Interviewer: What is the target?

Designer: A phage protein from Nitrobacteraceae, possibly just one domain of it.

Interviewer: The target sequence is: MNELSPEASKFITKLYDARGATLLAFAQVEWFLAKLIVEAASFEQYQALDLSFSHDAGKRAERLKTILNVDGPFSPYADELRTEIGQVMSYEELRNFSAHGMLIRPDPNDTSLSSPIHLRMFQMFKGGQLVELKKDTTLKAYTDDQEALAAAANRFMTTVKAIWKDLNLKELEAS

The starting design, a 70-residue minibinder, is: MDEEKIEILVEIYIELAEQNFKKVTREEAREAVKEAIEDDPDIEFEEEGGYVGEFSFNSNGISIYAEVYR

Co-folded model of the target and the binder:
């Protein structure tokens, strides 16, 4: 049984860690979105809105935008939240490829940061078309994108934590 | 490329735009698809065995291969 070279092992670990970190960042944002929407429903200013729960991150992001269009307790944070969720959601394509696609190495002997990585994913569209979506990247670009996503997710979560503190949401709900 | 194939690509474009939090009208999507076709003369749509072709468009740079199964 042959072991991978140190260079190949390090490359594969870095790629898989970046894939896992991408998925984690989105799961964290989705949880914070859901909690923020649930907490918004406790304020009179938002109770006329349809804030029904969705498992879809895009729909949660749209629910948040609806909340932010109404004058209420979240209004002081609206510009920050819009910017930050937009930055996170700009990586939804990367998350979809990472969760549902293949990460193909067309040159398996290239362990450099410039090594090509082909992202490939099949998706069924509503008209019944099965479509192969593709994006080409490199190890460096893939990991740079993951790091930017993680930073955007952290900024969003930091803003949400500040909202919880400033509005005393945990204390109000616990009381 | 005939109008039926253009409308299939328009439907795909609209759905991709929606996934990326962009709302587009059908007319905007049709214009974008037609511009993509004009900019890439290698785009083909195969009706049997299911390859639509490859194009990139401004929505997010995704190349599309469509395969239609019976």
């Amino acid at each position: 049984m042959n072991e991978l070279s140190p260079e190949a092992s390090k490359f594969i670990t870095k790629l898989y860690d970046a894939r896992g970190a991408t998925l984690l960042a989105f799961a964290q944002v989705e949880w914070f979105l859901a909690k923020l929407i649930v907490e918004a429903a406790s304020f009179e200013q938002y109770q006329a809105l349809d804030l029904s729960f969705s498992h879809d991150a895009g729909k949660r992001a749209e629910r948040l935008k609806t909340i932010l269009n109404v004058d209420g307790p979240f209004s002081p944070y609206a510009d920050e939240l819009r910017t930050e969720i937009g930055q996170v959601m700009s990586y939804e394509e990367l998350r979809n490829f990472s969760a549902h696609g293949m990460l193909i190495r067309p040159d398996p002997n290239d362990t450099s940061l410039s090594s090509p990585i082909h992202l490939r994913m099949f998706q069924m569209f509503k008209g019944g078309q099965l479509v192969e979506l593709k994006k080409d990247t490199t190890l460096k670009a893939y990991t740079d994108d993951q790091e930017a996503l993680a930073a955007a997710a952290n900024r969003f979560m930091t803003t949400v934590k500040a909202i919880w503190k400033d509005l005393n949401l945990k204390e109000l709900e616990a009381s | 490329m005939d109008e039926e194939k253009i409308e299939i690509l328009v439907e795909i474009y609209i759905e991709l735009a929606e996934q990326n939090f962009k709302k587009v009208t059908r007319e905007e999507a049709r214009e974008a698809v037609k511009e993509a076709i004009e900019d890439d003369p290698d785009i083909e749509f195969e009706e049997e065995g299911g390859y639509v072709g490859e194009f990139s468009f401004n929505s997010n740079g995704i190349s599309i291969y469509a395969e239609v199964y019976r």

Where is the site?

Designer: It spans the target's strand residues from Gln129 to Asp136, nearby Phe125 and Lys126, and a helical patch around Glu92. The binder presents its first helix and second strand. All structures here are computed, and binding outcomes are judged from those models, not measured.

Interviewer: Binder Glu67, on the second strand, only grazes target Leu130 and Val131. How does E67S compare with the start in predicted affinity?

Designer: It outperforms it and becomes the incumbent, the best design so far. Ser67 pairs backbones with target Glu132 and hydrogen-bonds to Lys134. A small hydroxyl group probably suits this polar spot.

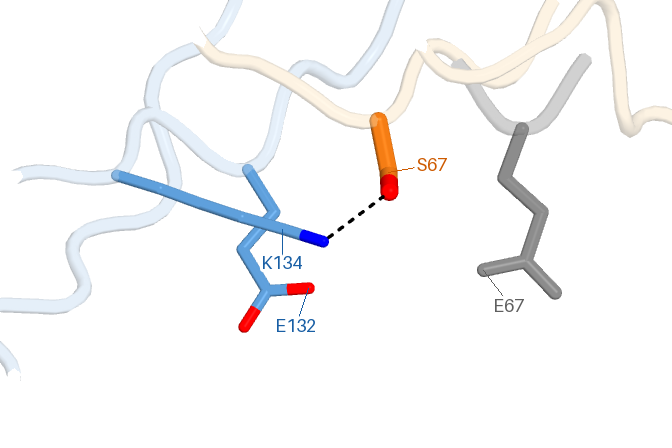
E67S by target Glu132 and Lys134, with the old binder laid onto the new pose, the old side chain gray, the new orange and target residues blue. In every panel, a dashed line is a polar contact in that particular model; only those that persist from model to model count as bonds in the text.

Interviewer: Binder Glu15 rests against target Phe125 and Lys126, hydrogen-bonding to the latter's backbone. Ala66 touches target Leu133, and Arg70 has no steady partner. Does E15M+A66S+R70N favor binding?

Designer: It is predicted to disfavor it strongly, and no reliable pose emerges. Methionine cannot replace glutamate's hydrogen bond, but any of the substitutions could contribute.

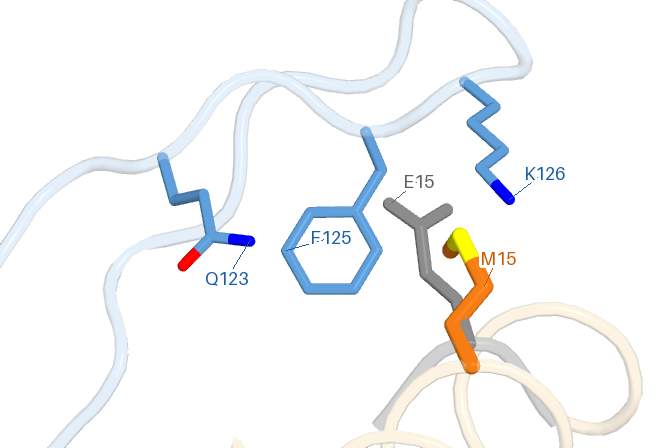
E15M laid onto the earlier pose, by target Gln123, Phe125 and Lys126.

Interviewer: Binder Tyr69 lies against target Leu130 and pairs with its backbone. Does Y69K outperform the incumbent?

Designer: No, it is predicted to underperform, with an uncertain pose. A ring probably covers leucine better than a flexible, charged chain.

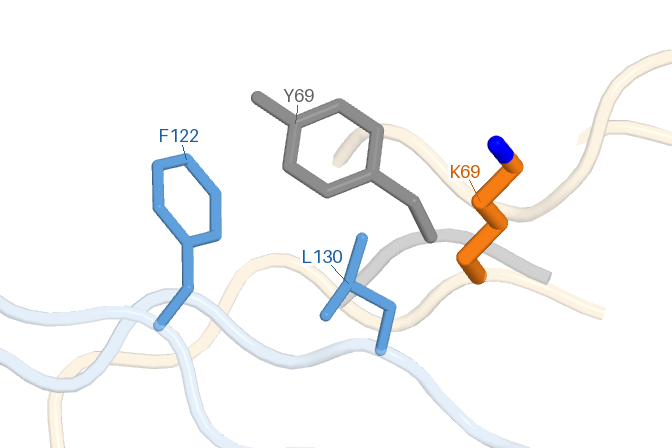
Y69K by target Phe122 and Leu130.

Interviewer: Binder Tyr65 has side-chain and backbone contacts with target Lys134, while Arg70 has none that persist. True or false: Y65H+R70Y would favor binding.

Designer: False; it is expected to disfavor binding, and the placement is unreliable. The smaller ring at 65 may cover the lysine less well, though neither substitution is isolated.

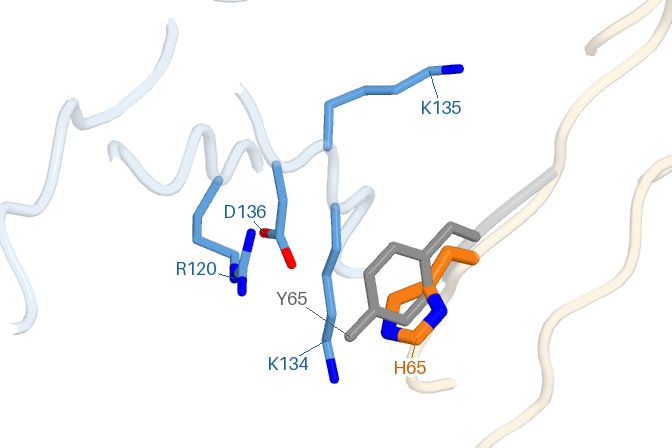
Y65H by target Arg120, Lys134, Lys135 and Asp136.

Interviewer: Binder Phe21 touches target Gly58, Ser67 bonds to Glu132 and Lys134, and Tyr69 to Leu130. How does F21D+S67V+Y69K compare?

Designer: In prediction it matches the incumbent closely and is not kept. The pose shifts: Asp21 and Lys69 lack steady partners, Val67 meets target Gln129 and Val131, and binder Ile62 reaches Glu93 and Phe97. New contacts may offset the losses.

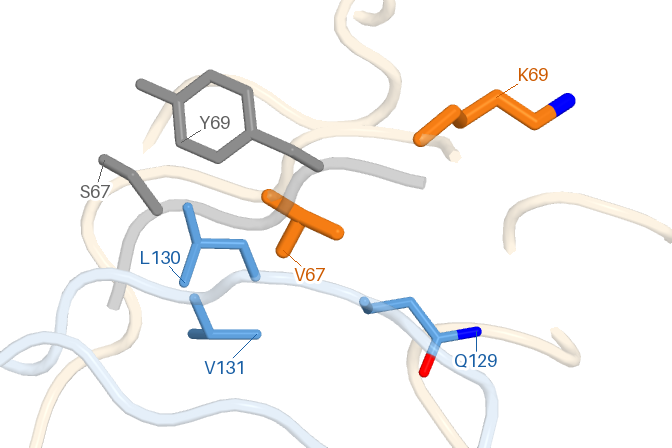
S67V+Y69K by target Gln129, Leu130 and Val131, with the old binder laid onto the new pose.

Interviewer: Binder Phe21 sits in a loop against target Gly58. Does F21M favor binding or disfavor it?

Designer: Neither, the prediction suggests, so phenylalanine stays. Methionine keeps the contact, which apparently needs no ring.

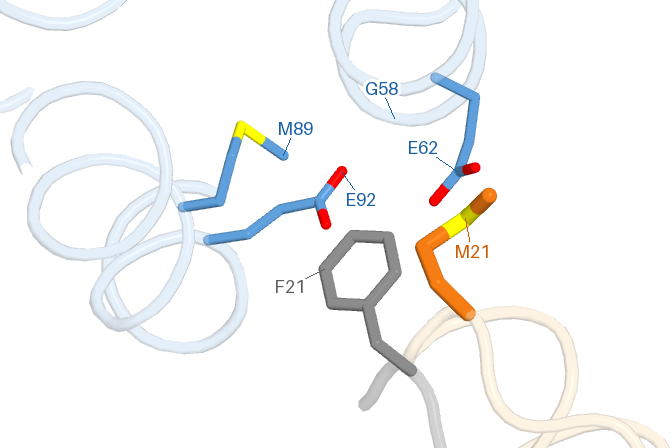
F21M by target Gly58, Glu62, Met89 and Glu92.

Interviewer: Binder Glu54, on the first strand, forms a salt bridge with target Lys134. Does E54I outperform the incumbent?

Designer: No, its predicted binding is weaker, with no dependable pose. Isoleucine offers lysine no opposite charge, which may be the cost.

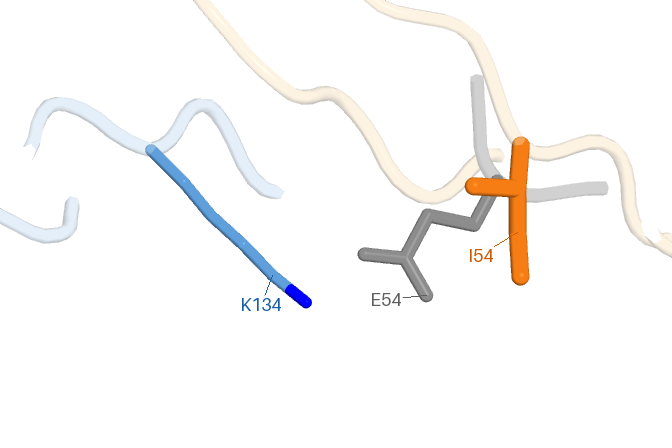
E54I by target Lys134.

Interviewer: Binder Glu15 contacts target Phe125 and hydrogen-bonds to the Lys126 backbone. True or false: E15I would favor binding.

Designer: False; modelled binding worsens and the pose becomes uncertain. The target backbone there probably needs a polar partner.

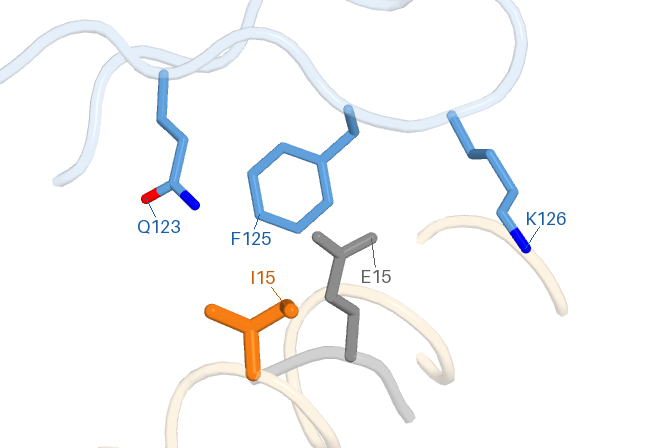
E15I by target Gln123, Phe125 and Lys126.

Interviewer: Binder Ala66 touches target Leu133. How does A66L compare with the incumbent?

Designer: Predicted affinity is about level, so alanine stays. Leu66 also reaches target Val131, but binder Ile12 loses that residue. Despite a few gains elsewhere, extra bulk seems to buy little.

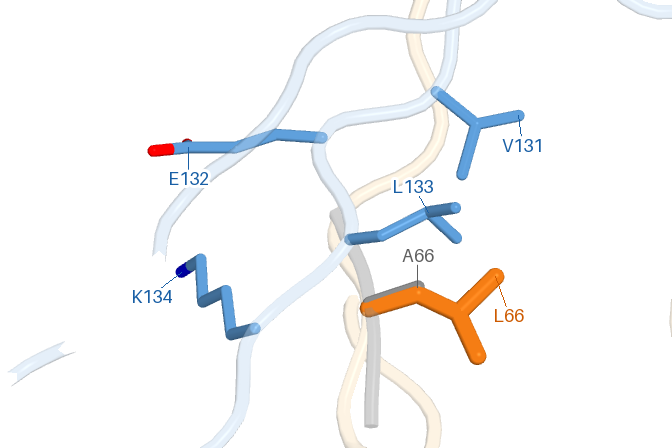
A66L by target Val131, Glu132, Leu133 and Lys134.

Interviewer: Back to binder Phe21, against target Gly58. Does F21H favor binding or disfavor it?

Designer: The prediction is that it favors it, making this the incumbent. His21 keeps the Gly58 contact and hydrogen-bonds to target Glu92. That bond, unavailable to phenylalanine or methionine, probably explains the gain.

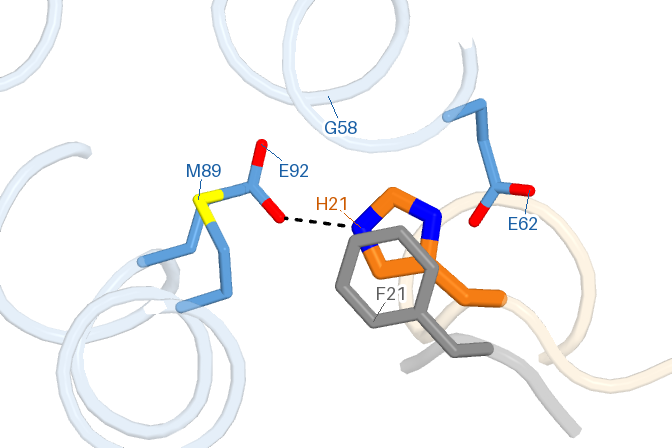
F21H by target Gly58, Glu62, Met89 and Glu92.

Interviewer: Binder Ile8 leans on target Gln129, and Ala66 on Leu133. Does I8L+A66G outperform the incumbent?

Designer: Yes, it is predicted to, and both carry forward. Leu8 keeps its partner, while Gly66 only skims the target. Binder Phe55 gains target Val131, Ile64 gains Phe97, and Ser63 makes a backbone hydrogen bond to Lys135. Ile12 loses some contacts, and Glu54's salt bridge goes, so it is evidently dispensable here. The interface may settle better, but neither substitution can take sole credit.

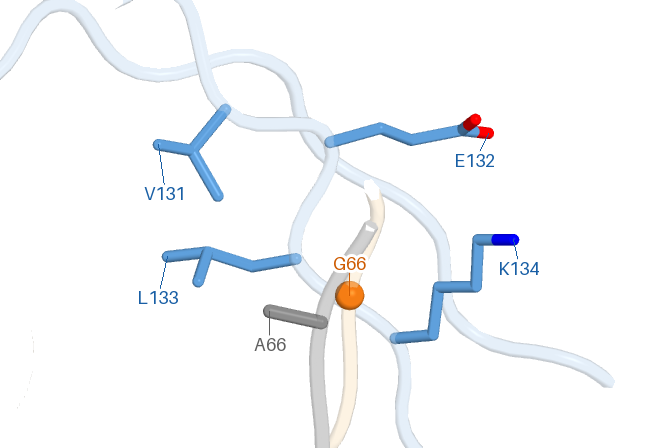
A66G by target Val131, Glu132, Leu133 and Lys134.

Interviewer: Binder Leu8 touches target Gln129, Asn20 brushes Glu93, and Ser67 bonds to Glu132 and Lys134. True or false: L8I+N20K+S67V would favor binding.

Designer: False; predicted binding drops sharply. Ile8 still meets Gln129 and Lys20 gains a salt bridge with target Glu93, but Val67 keeps only the backbone pairing. Losing the bond to Lys134 may matter.

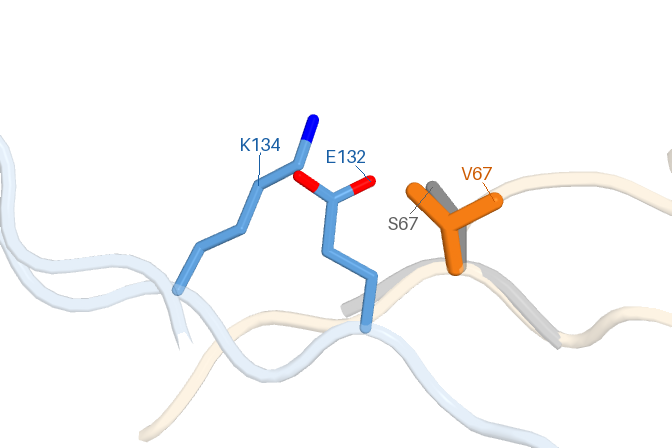
S67V by target Glu132 and Lys134.

Interviewer: Binder Phe55 rests on target Val131. How does F55W compare?

Designer: It falls far short in predicted affinity, without a trustworthy pose. Tryptophan may be too large for the space.

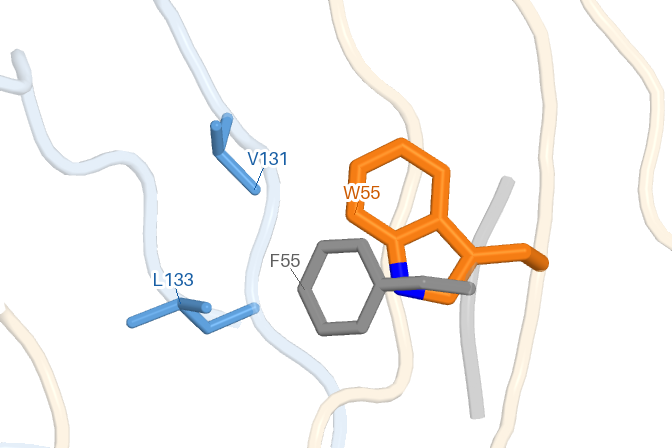
F55W by target Val131 and Leu133.

Interviewer: Binder Ile12 contacts target Phe125, Glu18 forms a salt bridge with Lys126, and Phe55 touches Val131. Does I12M+E18R+F55Y favor binding?

Designer: It heavily disfavors it in the model, which finds no convincing placement. Arginine could repel Lys126, and the other substitutions could disturb nonpolar packing; their shares are unknown.

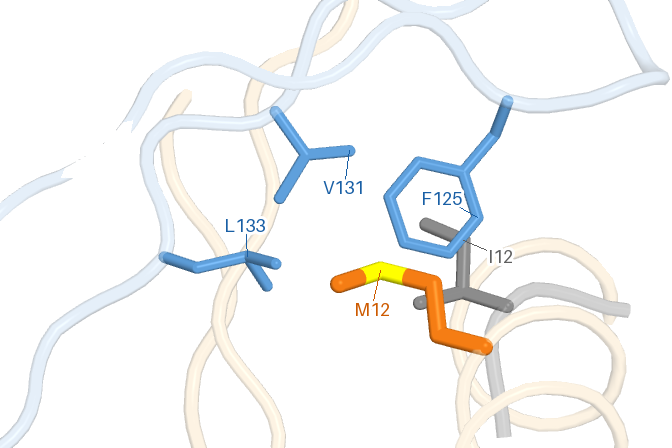
I12M laid onto the earlier pose, by target Phe125, Val131 and Leu133.

Interviewer: Binder Ser67 bonds to target Glu132 and Lys134. Does S67V alone outperform the incumbent?

Designer: No, it is predicted to do far worse. Backbone pairing with Glu132 survives, but the Lys134 bond disappears. Binder Ser63 also loses target Lys135, and Ile64 loses Phe97 and Leu133. The hydroxyl appears to steady this pose; the earlier design that tolerated valine sat differently.

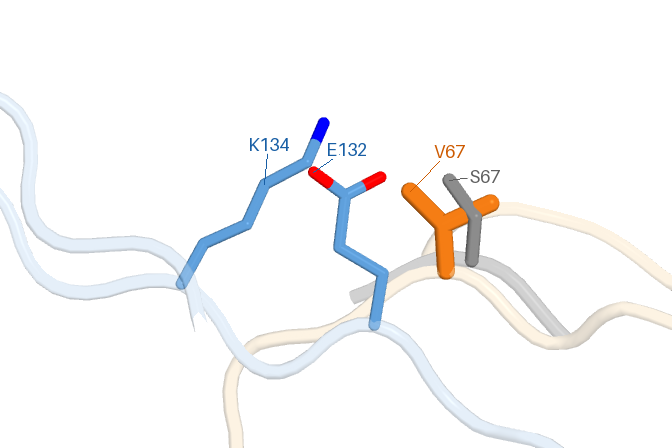
S67V by target Glu132 and Lys134.

Interviewer: Binder Glu15 holds target Phe125 and Lys126. Tyr65 now lies along target Lys134 to Asp136 and hydrogen-bonds to Arg120 and Asp136. True or false: E15N+Y65H would favor binding.

Designer: False; weaker binding is expected. Asn15 keeps Phe125 and the backbone hydrogen bond but no longer packs against Lys126. His65 retains only Lys134. Both shorter side chains plausibly lack reach.

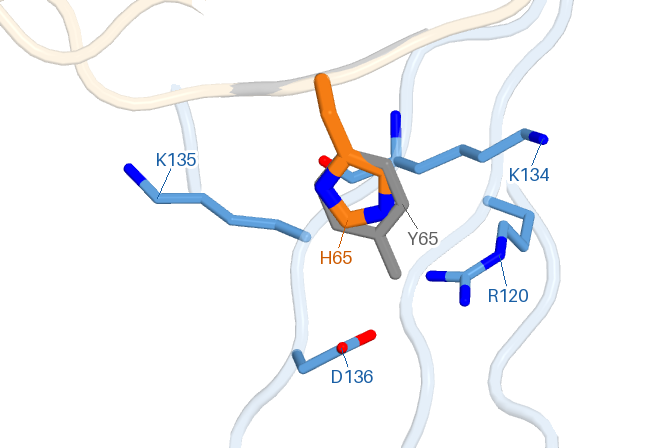
Y65H by target Arg120, Lys134, Lys135 and Asp136.

Interviewer: Binder Gln19 hydrogen-bonds to target Gln123, Asn20 grazes Glu93, and loop residue Gly50 has no steady contact. How does Q19N+N20K+G50N compare?

Designer: It outperforms the incumbent in predicted affinity and replaces it. Asn19 keeps the hydrogen bond, Lys20 only grazes Glu93, and Asn50 has no steady partner. Binder His21 gains packing around target Gly58 and Glu92, but the substituted residues' own contacts don't explain the improvement.

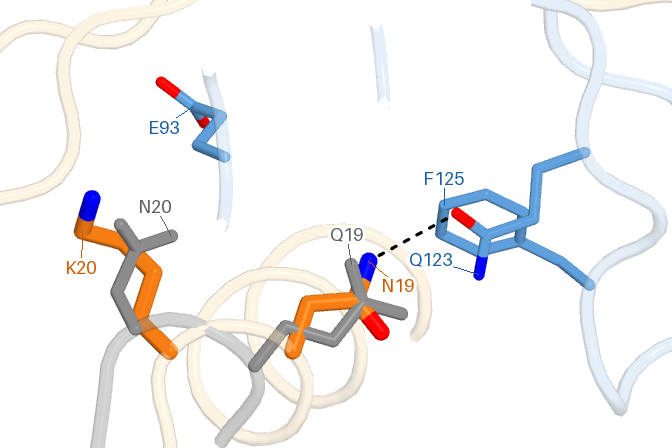
Q19N+N20K by target Glu93, Gln123 and Phe125.

Interviewer: Which design is best overall?

Designer: That one, carrying I8L+Q19N+N20K+F21H+G50N+A66G+E67S. It is predicted to bind far better than the start, with a confidently modelled interface.

Its sequence is: MDEEKIELLVEIYIELAENKHKKVTREEAREAVKEAIEDDPDIEFEEEGNYVGEFSFNSNGISIYGSVYR

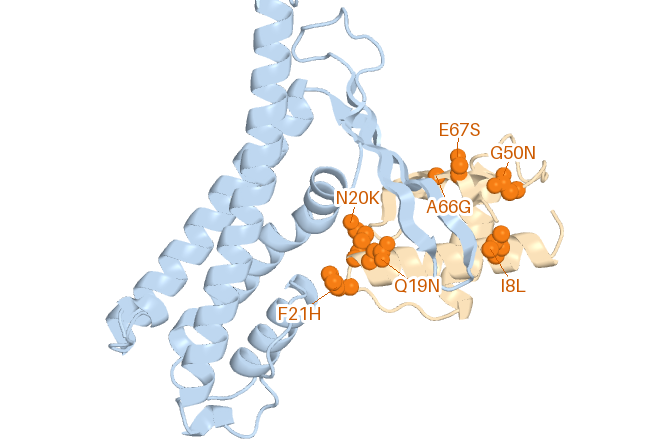
The final complex, with the target pale blue, the binder pale orange and side chains that differ from the start as orange spheres.

Interviewer: What does this target want from a binder?

Designer: The predictions favor a strand that pairs with the target backbone at Leu130, Glu132 and Lys134. Along it, they favor serine at binder position 67 for target Lys134, and tyrosines at 65 and 69 for reach and packing.

Nonpolar binder residues Ile12, Leu16, Phe55 and Ile64 cover target Phe125, Val131, Leu133 and Phe97. Around them, the favored partners are polar: binder Glu15 and Glu18 for target Lys126, an amide at 19 for Gln123, and histidine at 21 for Glu92.

In this pose, the predictions argue against valine at binder position 67, tryptophan at 55, lysine at 69, and isoleucine at 15 or 54.